# Antibody substitutions at the RB4869 RCK domain

The target is the RCK C-terminal domain of the uncharacterized transporter RB4869 from Rhodopirellula baltica.

Target sequence: GQSSAEIAESNSIGRRVVRIANPVVSGKRPSDIVAFADSPCQMSRVQREGRWRPTPPDYQFEIGDDVMLVGGASEIRRVSETLGE

Starting antibody Fv, numbered sequentially along its heavy (H:) and light (L:) chains: VH: QVQLQQSGTELKKPGASVKISCKATGYTYTDDLMEWIKQRPGHGLEWIGEILPAHGLTNYNENFKGKATFTANTSSNTVYMQLSSLTSEDSAVYYCARGDFFGELGYWGQGTLVTVSA VL: DIVMTQSQKFMSTSVGDRVSVTCKASQNIFGFLAWYQEKPGQSPKTLIYSASTRYSGVPDRFTGSASGTDFTLTITNVQSEDLAEYFCQQYFGNLSTFGGGTKLEIK

Here is the predicted structure of the unmutated complex.
């Protein structure tokens, strides 16, 4: 199906901006989330109130943040679903 | 500090292939992207593509699909770019470069000159 | 693809001057823009990332700024050592792209 269009993020490396919307992750660190523990997906950047910056080492999810995920298409999709895309 | 050491100058004939290495030292970046850039006089810088070595994932500029192939040996912190079916258009300096997961190129190799001539 | 345009291929200036190198993106890149300096015979060096953040060790006379899709590298108090070619690069998309470069000559 059209899920394969996300795999067409060319030769398996994808970058996707995801809005944090799942209240279950609010206030947690990426290391506290099972989806990140099982995934090679990296969170390279975060945007809050229009400002993009490197993800801080001690970042905690907040509803309304945008994050950029880098990794394989299937890992990005799975992590995106957890974060509330 | 991270340093990127590339293999030396290559002199090749049309139709041959070449494999350029890029070894990272200073510390291990198993989860970081490595980028490849081509520079010809008068053509500026062209992004060839990238590899995520720990996962074997790659991404290529469409203009270099079929021309460039990336591989990695993570135990030696080395990535490789192979260029196939060389023509004079492939004569250039080739750089590996690495940044954080932002894609900026904070660390550059010294460059590898490839000359293709009959 | 995201096209990066540096409309000035050559610029000439004098020691002590202020000069601005410009770069335009064909679409929003959310500030994921870097500037590189390439001196003759050397590998490129990173000057600016995230549109306006100086890389470690870069003199504060190099300043990056952005307005929408227009990006500027400003060099104040130009020094003879600033003789170089300057490139912008977007790294927002899956396909990174560079501007065509601007050669700065010091008279």
């Amino acid at each position: 199906g059209q899920s394969s269009a996300e795999i067409a993020e060319s030769n398996s490396i994808g970058r996707r901006v995801v809005r944090i919307a799942n209240p279950v992750v609010s206030g947690k660190r990426p290391s506290d989330i099972v989806a990140f523990a099982d995934s090679p997906c990296q969170m390279s950047r975060v945007q809050r109130e229009g400002r993009w910056r490197p993800t801080p080492p001690d970042y905690q999810f907040e509803i309304g943040d945008d994050v950029m995920l880098v990794g394989g298409a299937s890992e990005i999709r799975r992590v995106s679903e957890t974060l509330g895309e | 500090q991270v340093q990127l050491q590339q293999s030396g100058t290559e002199l090749k004939k049309p139709g041959a292939s070449v494999k350029i290495s890029c070894k990272a030292t200073g510390y291990t970046y198993t989860d970081d992207l490595m980028e490849w850039i081509k520079q010809r006089p008068g053509h500026g810088l062209e992004w060839i593509g990238e590899i995520l070595p720990a996962h074997g994932l790659t991404n290529y500029n469409e203009n270099f699909k079929g021309k460039a192939t990336f591989t990695a040996n993570t135990s030696s912190n080395t990535v490789y770019m192979q260029l196939s079916s060389l023509t004079s258009e492939d004569s250039a300096v080739y750089y590996c470069a690495r940044g954080d997961f932002f894609g900026e190129l904070g660390y550059w190799g010294q460059g590898t000159l490839v000359t293709v001539s009959a | 693809d995201i096209v990066m345009t540096q409309s000035q291929k050559f610029m000439s200036t004098s020691v002590g001057d202020r000069v601005s190198v410009t770069c335009k993106a064909s679409q929003n890149i959310f500030g994921f823009l870097a500037w590189y300096q390439e001196k003759p015979g050397q590998s490129p060096k990173t000057l600016i990332y995230s549109a306006s953040t100086r890389y470690s060790g870069v003199p504060d006379r190099f300043t990056g700024s952005a307005s929408g899709t227009d990006f500027t590298l400003t060099i104040t108090n130009v020094q003879s050592e600033d003789l170089a070619e300057y490139f912008c690069q977007q790294y927002f998309g899956n396909l990174s792209t560079f501007g065509g470069g601007t050669k700065l000559e010091i008279k």

All structures and binding effects here are computed, and none is measured.

## The light-chain loops

The first candidate changes L:phenylalanine 32 to tyrosine in CDR-L1, where the original ring rests against target Arg45 and Trp52. Predicted binding is about the same, so the starting design remains the parent. The antibody adopts a different pose, with L:Tyr32 against target Pro54, apparently trading one set of contacts for a comparable one.

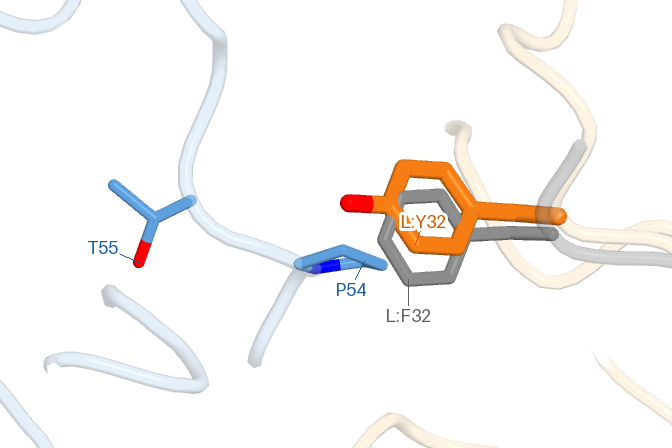
L:phenylalanine 32 (gray) to tyrosine (orange) near target Pro54 and Thr55 (blue), with the parent overlaid on the new pose. The close-ups each come from a single predicted structure, whose polar contacts are dashed; the text follows the consensus of the predictions, so the two can differ.

In the same loop, L:phenylalanine 30 to leucine replaces a ring that touches target Trp52. The predicted effect is neutral, and the parent stays. Leucine still meets Trp52, while L:Ser50 gains a hydrogen bond to target Arg45. Aromaticity seems unnecessary at position 30.

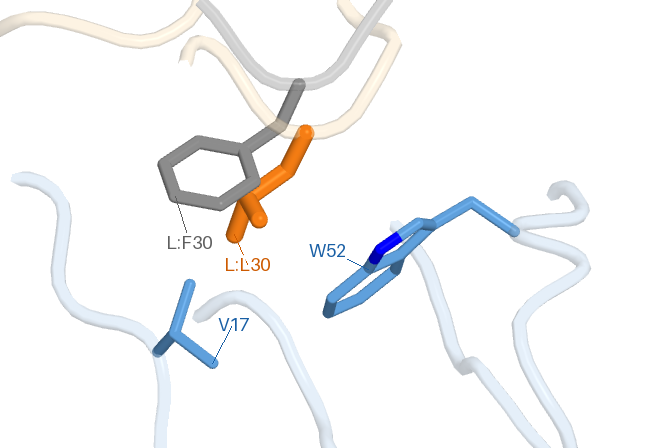
L:phenylalanine 30 to leucine, with target Val17 and Trp52.

L:phenylalanine 92 to alanine removes a CDR-L3 ring lying on target Val17 and Met68. Predicted binding is weaker, and the substitution is dropped. No reliable pose emerges, but a methyl group is plausibly too short to cover these hydrophobic residues.

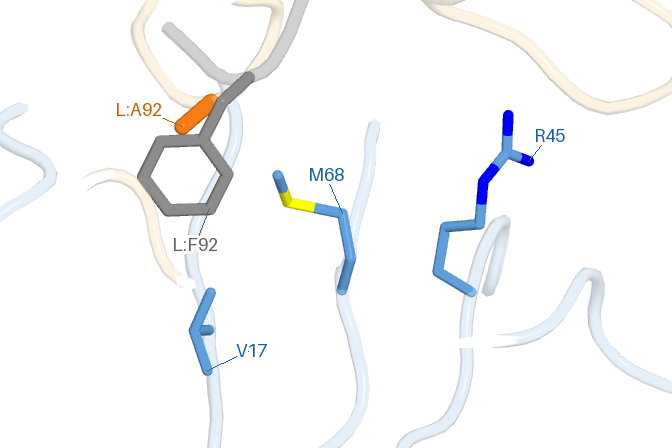
L:phenylalanine 92 to alanine, with target Val17, Arg45 and Met68.

## CDR-H2 and CDR-H3

Next comes H:histidine 55 to tyrosine, at a CDR-H2 position touching Pro40 in a target loop. The predicted effect is positive, and this candidate becomes the parent. Tyrosine keeps the proline contact, although L:Phe92 loses its contact with target Met68. The larger aromatic face may fit better against the proline ring.

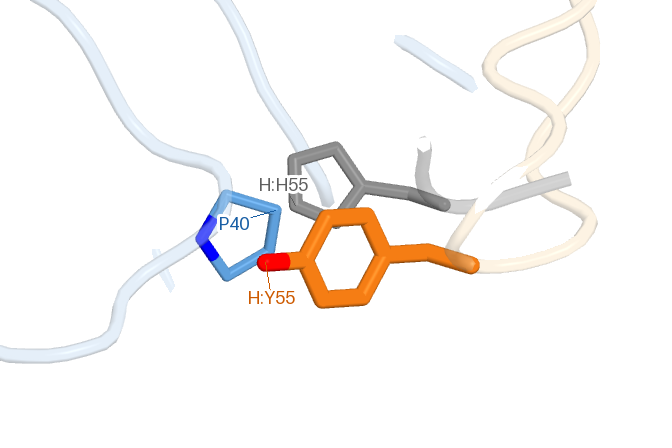
H:histidine 55 to tyrosine, with target Pro40.

In CDR-H3, H:phenylalanine 101 to glutamine replaces a ring that sits on the target's strand residues Gln42 and Val70. Predicted binding is much weaker, so phenylalanine stays. The candidate cannot be placed with confidence. A flexible, polar amide is probably a poor replacement for the ring's broad nonpolar surface.

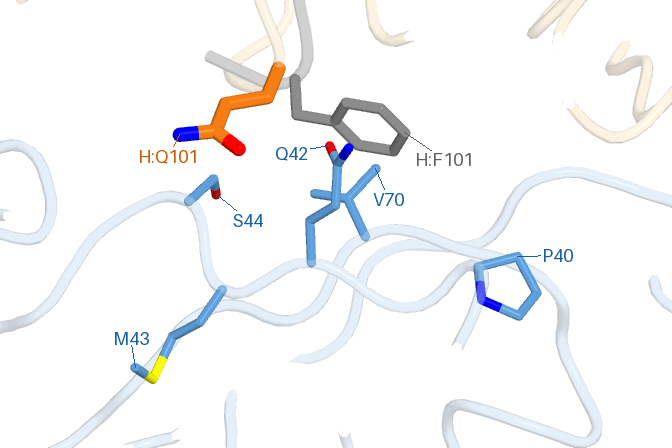
H:phenylalanine 101 to glutamine, with target Pro40, Gln42, Met43, Ser44 and Val70.

H:glycine 103 to threonine adds a side chain at a CDR-H3 position with no consistent target contact. The predicted effect is negative, and the parent is kept. Threonine grazes target Arg45 and the pose shifts. L:Phe32 and L:Phe92 gain contact with target Met68, and L:Asn94 gains a hydrogen bond to the backbone of target Arg15. However, the backbones of L:Tyr91 and L:Phe92 lose their hydrogen bonds to Arg45, as does that of H:Thr58 to target Asn11. Glycine may permit a loop shape that a branched residue disturbs.

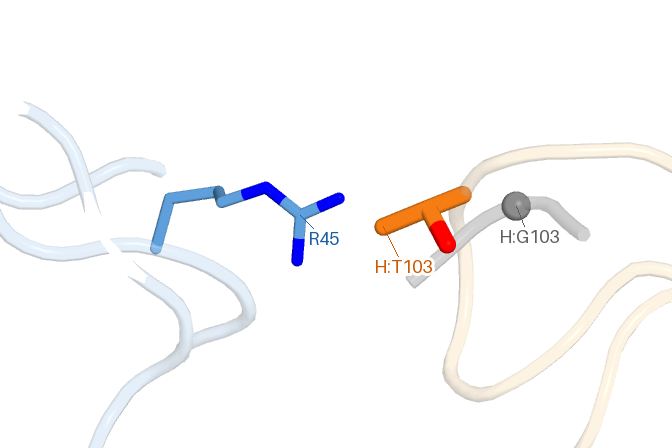
H:glycine 103 to threonine, with target Arg45.

## CDR-L2

L:serine 50 to aspartate alters a residue that only brushes target Pro54. Predicted binding is much stronger, and the substitution joins H:Tyr55 in the parent. L:Asp50 forms a salt bridge with target Arg45, and H:Glu104 now does too. H:Tyr55 gains contact with target Ser39, and L:Phe32 with target Met68. Meanwhile H:Phe101 leaves target Gln42 and Val70, and L:Tyr91 loses its backbone hydrogen bond to Arg45. Pairing the arginine's positive charge with carboxylates likely outweighs those losses.

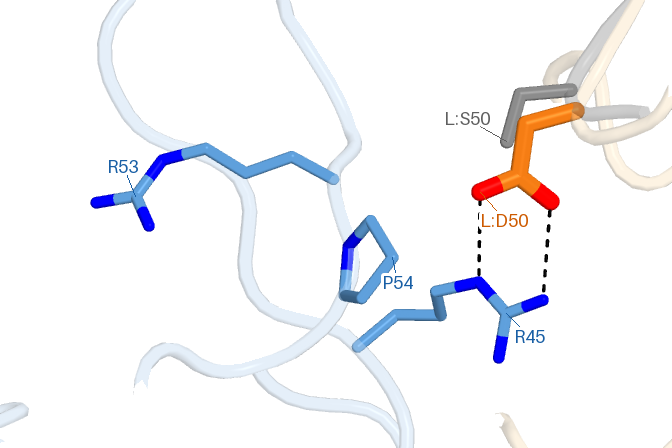
L:serine 50 to aspartate near target Arg45, Arg53 and Pro54, with the parent overlaid on the new pose.

## Hydrophobic contacts of the heavy chain

H:leucine 57 to tyrosine changes a CDR-H2 side chain that touches both Ile13 and Pro40 of the target. The predicted effect is strongly negative, and leucine is retained. With no dependable pose, the new contacts are unknown. The longer, rigid tyrosine may not fit the space that leucine fills.

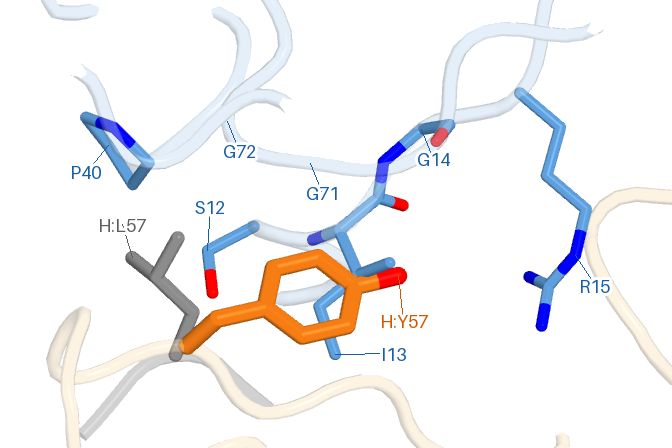
H:leucine 57 to tyrosine, overlaid on the parent's pose, with target residues including Ile13, Arg15, Pro40 and Gly71.

The next substitution is H:phenylalanine 101 to isoleucine. In the current parent, this residue lies against target Pro54 and makes a backbone hydrogen bond to target Arg45. The candidate shows much weaker predicted binding and is set aside. Isoleucine contacts target Gln42 and Ser44 instead. Taken with the glutamine result, this suggests that the position needs the ring's size or flat shape, beyond hydrophobicity alone.

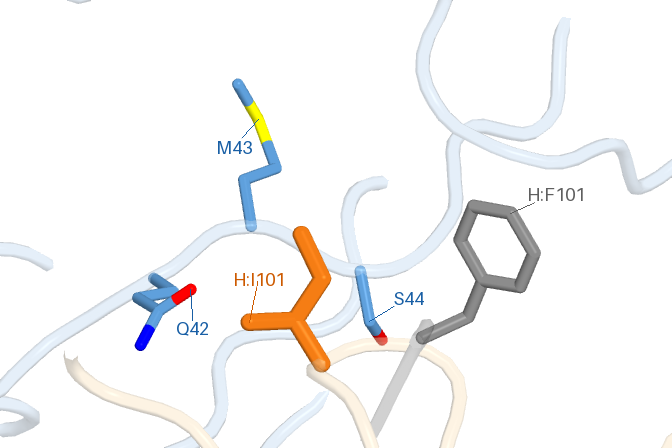
H:phenylalanine 101 to isoleucine near target Gln42, Met43 and Ser44, with the parent overlaid on the new pose.

## CDR-L3

L:phenylalanine 92 to lysine puts a charged side chain in place of the ring on target Val17 and Met68. Predicted binding is essentially unchanged, and the parent stays. Lysine makes only glancing contact with target Arg15 and Met68, and L:Asn94 loses a backbone hydrogen bond to Arg15. Its long aliphatic stem may supply bulk that alanine lacks, though the contacts do not explain this tolerance.

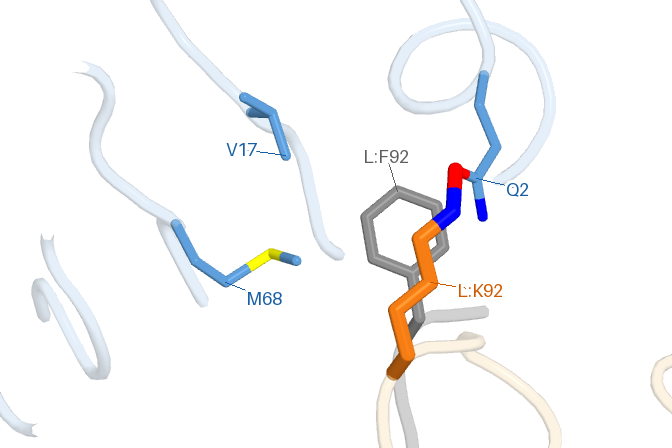
L:phenylalanine 92 to lysine, with target Gln2, Val17 and Met68.

L:phenylalanine 92 to proline replaces the same ring over target Val17 and Met68. Here the predicted effect is strongly negative, and the candidate is discarded. Like lysine, proline only skims target Arg15 and Met68. L:Asn94, however, loses its hydrogen bonds to both target Ile13 and Arg15, along with its contact with Gly14. Proline's constrained backbone probably bends the loop away from this target strand.

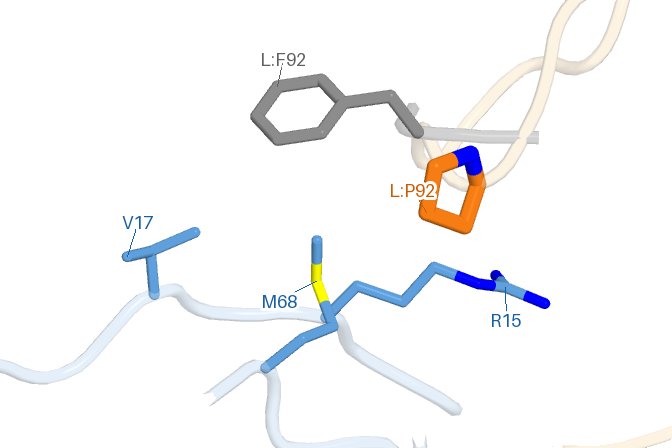
L:phenylalanine 92 to proline, with target Arg15, Val17 and Met68.

## CDR-H2 around target Ile13

H:glutamate 50 to aspartate shortens a side chain that rests on target Ile13 and forms a salt bridge with target Arg15. Predicted binding becomes much weaker, so glutamate remains. The resulting pose is uncertain. Since the charge is preserved, lost reach is the likely cause.

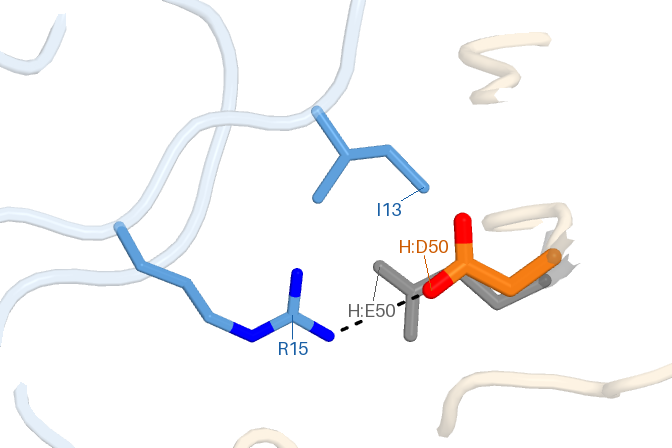
H:glutamate 50 to aspartate, with target Ile13 and Arg15.

H:asparagine 59 to serine trims another residue lying against target Ile13. The predicted effect is large and negative, leaving the parent in place. Serine scarcely reaches target Ile13 and Arg15. Although H:Phe101 regains target Gln42, H:Leu52 parts from Ile13, H:Tyr55 parts from target Ser39, and H:Glu104 loses its salt bridge to target Arg45. Asparagine may help seat the heavy chain as a whole.

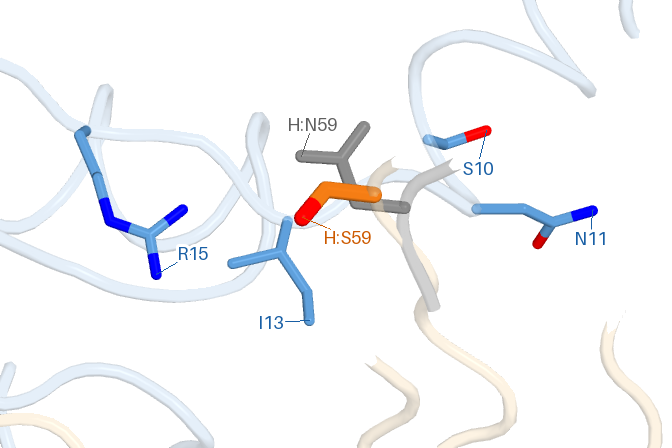
H:asparagine 59 to serine, with target Ser10, Asn11, Ile13 and Arg15.

H:threonine 58 to leucine changes a residue whose backbone hydrogen-bonds to that of target Ile13. Predicted binding holds steady, and the substitution is not carried forward. Leucine keeps that bond and adds a backbone pairing with target Asn11, while H:Leu57 gains contact with target Gly71. Because position 58 interacts through its main chain, the side chain probably matters less.

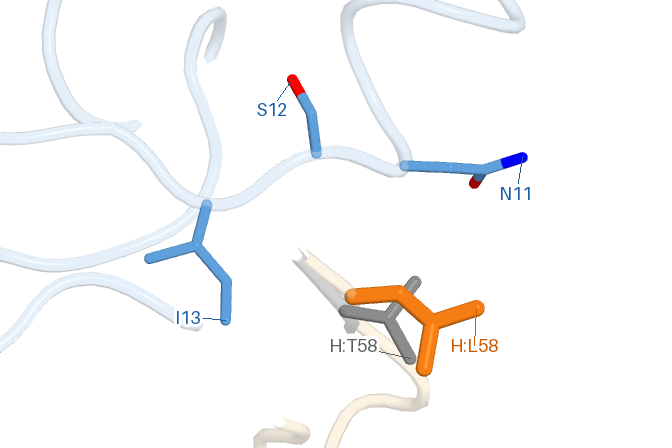
H:threonine 58 to leucine, with target Asn11, Ser12 and Ile13.

## Beside target Trp52 and Pro40

L:phenylalanine 30 to asparagine exchanges the ring against target Trp52 for a small amide. Predicted binding is stronger, and this candidate becomes the parent. Asparagine still touches Trp52, so the contacts do not explain the gain. Given that leucine is neutral here, polarity may suit the site more than reduced size alone does.

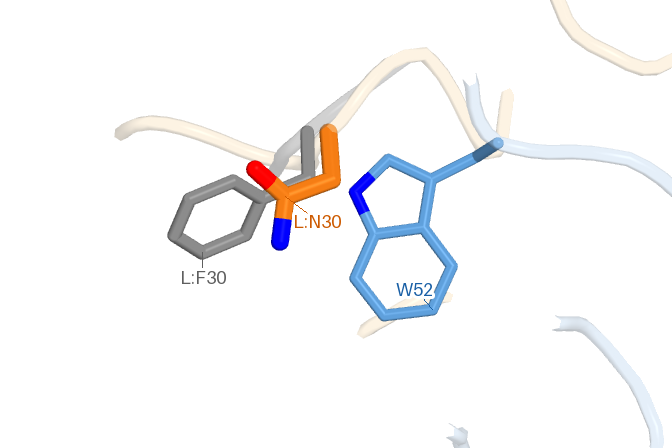
L:phenylalanine 30 to asparagine, with target Trp52.

H:tyrosine 55 to tryptophan replaces a residue that now lies on target Ser39 and Pro40 and hydrogen-bonds to the Ser39 backbone. The predicted effect is negligible, and tyrosine stays. Tryptophan touches both residues but lacks the hydrogen bond, a loss that its wider ring may offset.

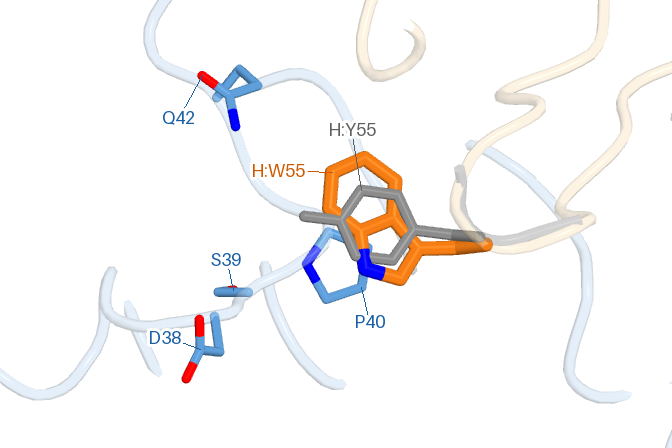
H:tyrosine 55 to tryptophan, with target Asp38, Ser39, Pro40 and Gln42.

## The whole interface

The best design combines H:histidine 55 to tyrosine, L:serine 50 to aspartate and L:phenylalanine 30 to asparagine. Its predicted binding is much stronger than that of the starting design, and its interface is modelled with confidence.

Final sequence: VH: QVQLQQSGTELKKPGASVKISCKATGYTYTDDLMEWIKQRPGHGLEWIGEILPAYGLTNYNENFKGKATFTANTSSNTVYMQLSSLTSEDSAVYYCARGDFFGELGYWGQGTLVTVSA VL: DIVMTQSQKFMSTSVGDRVSVTCKASQNINGFLAWYQEKPGQSPKTLIYDASTRYSGVPDRFTGSASGTDFTLTITNVQSEDLAEYFCQQYFGNLSTFGGGTKLEIK

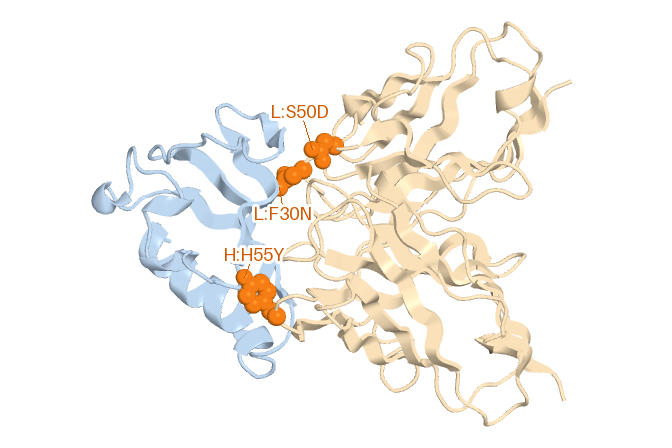
The final complex, with the target in pale blue, the antibody in pale orange and the substituted side chains as orange spheres.

The predictions favor acidic partners for target Arg45, supplied by L:Asp50 and H:Glu104. Around target Ile13 and Arg15, they favor the reach of H:Glu50, the fit of H:Leu57 and H:Asn59, and a CDR-L3 that preserves the hydrogen bonds of L:Asn94. They also prefer tyrosine or tryptophan at H:55 against target Pro40, phenylalanine at H:101, and a small polar asparagine at L:30 beside target Trp52. L:92 accepts a large side chain, either phenylalanine or lysine.

The changes to avoid, on these predictions, are shortening H:Glu50 or H:Asn59, enlarging H:Leu57 to tyrosine, removing the ring of H:Phe101, putting threonine in place of H:Gly103, and placing alanine or proline at L:92.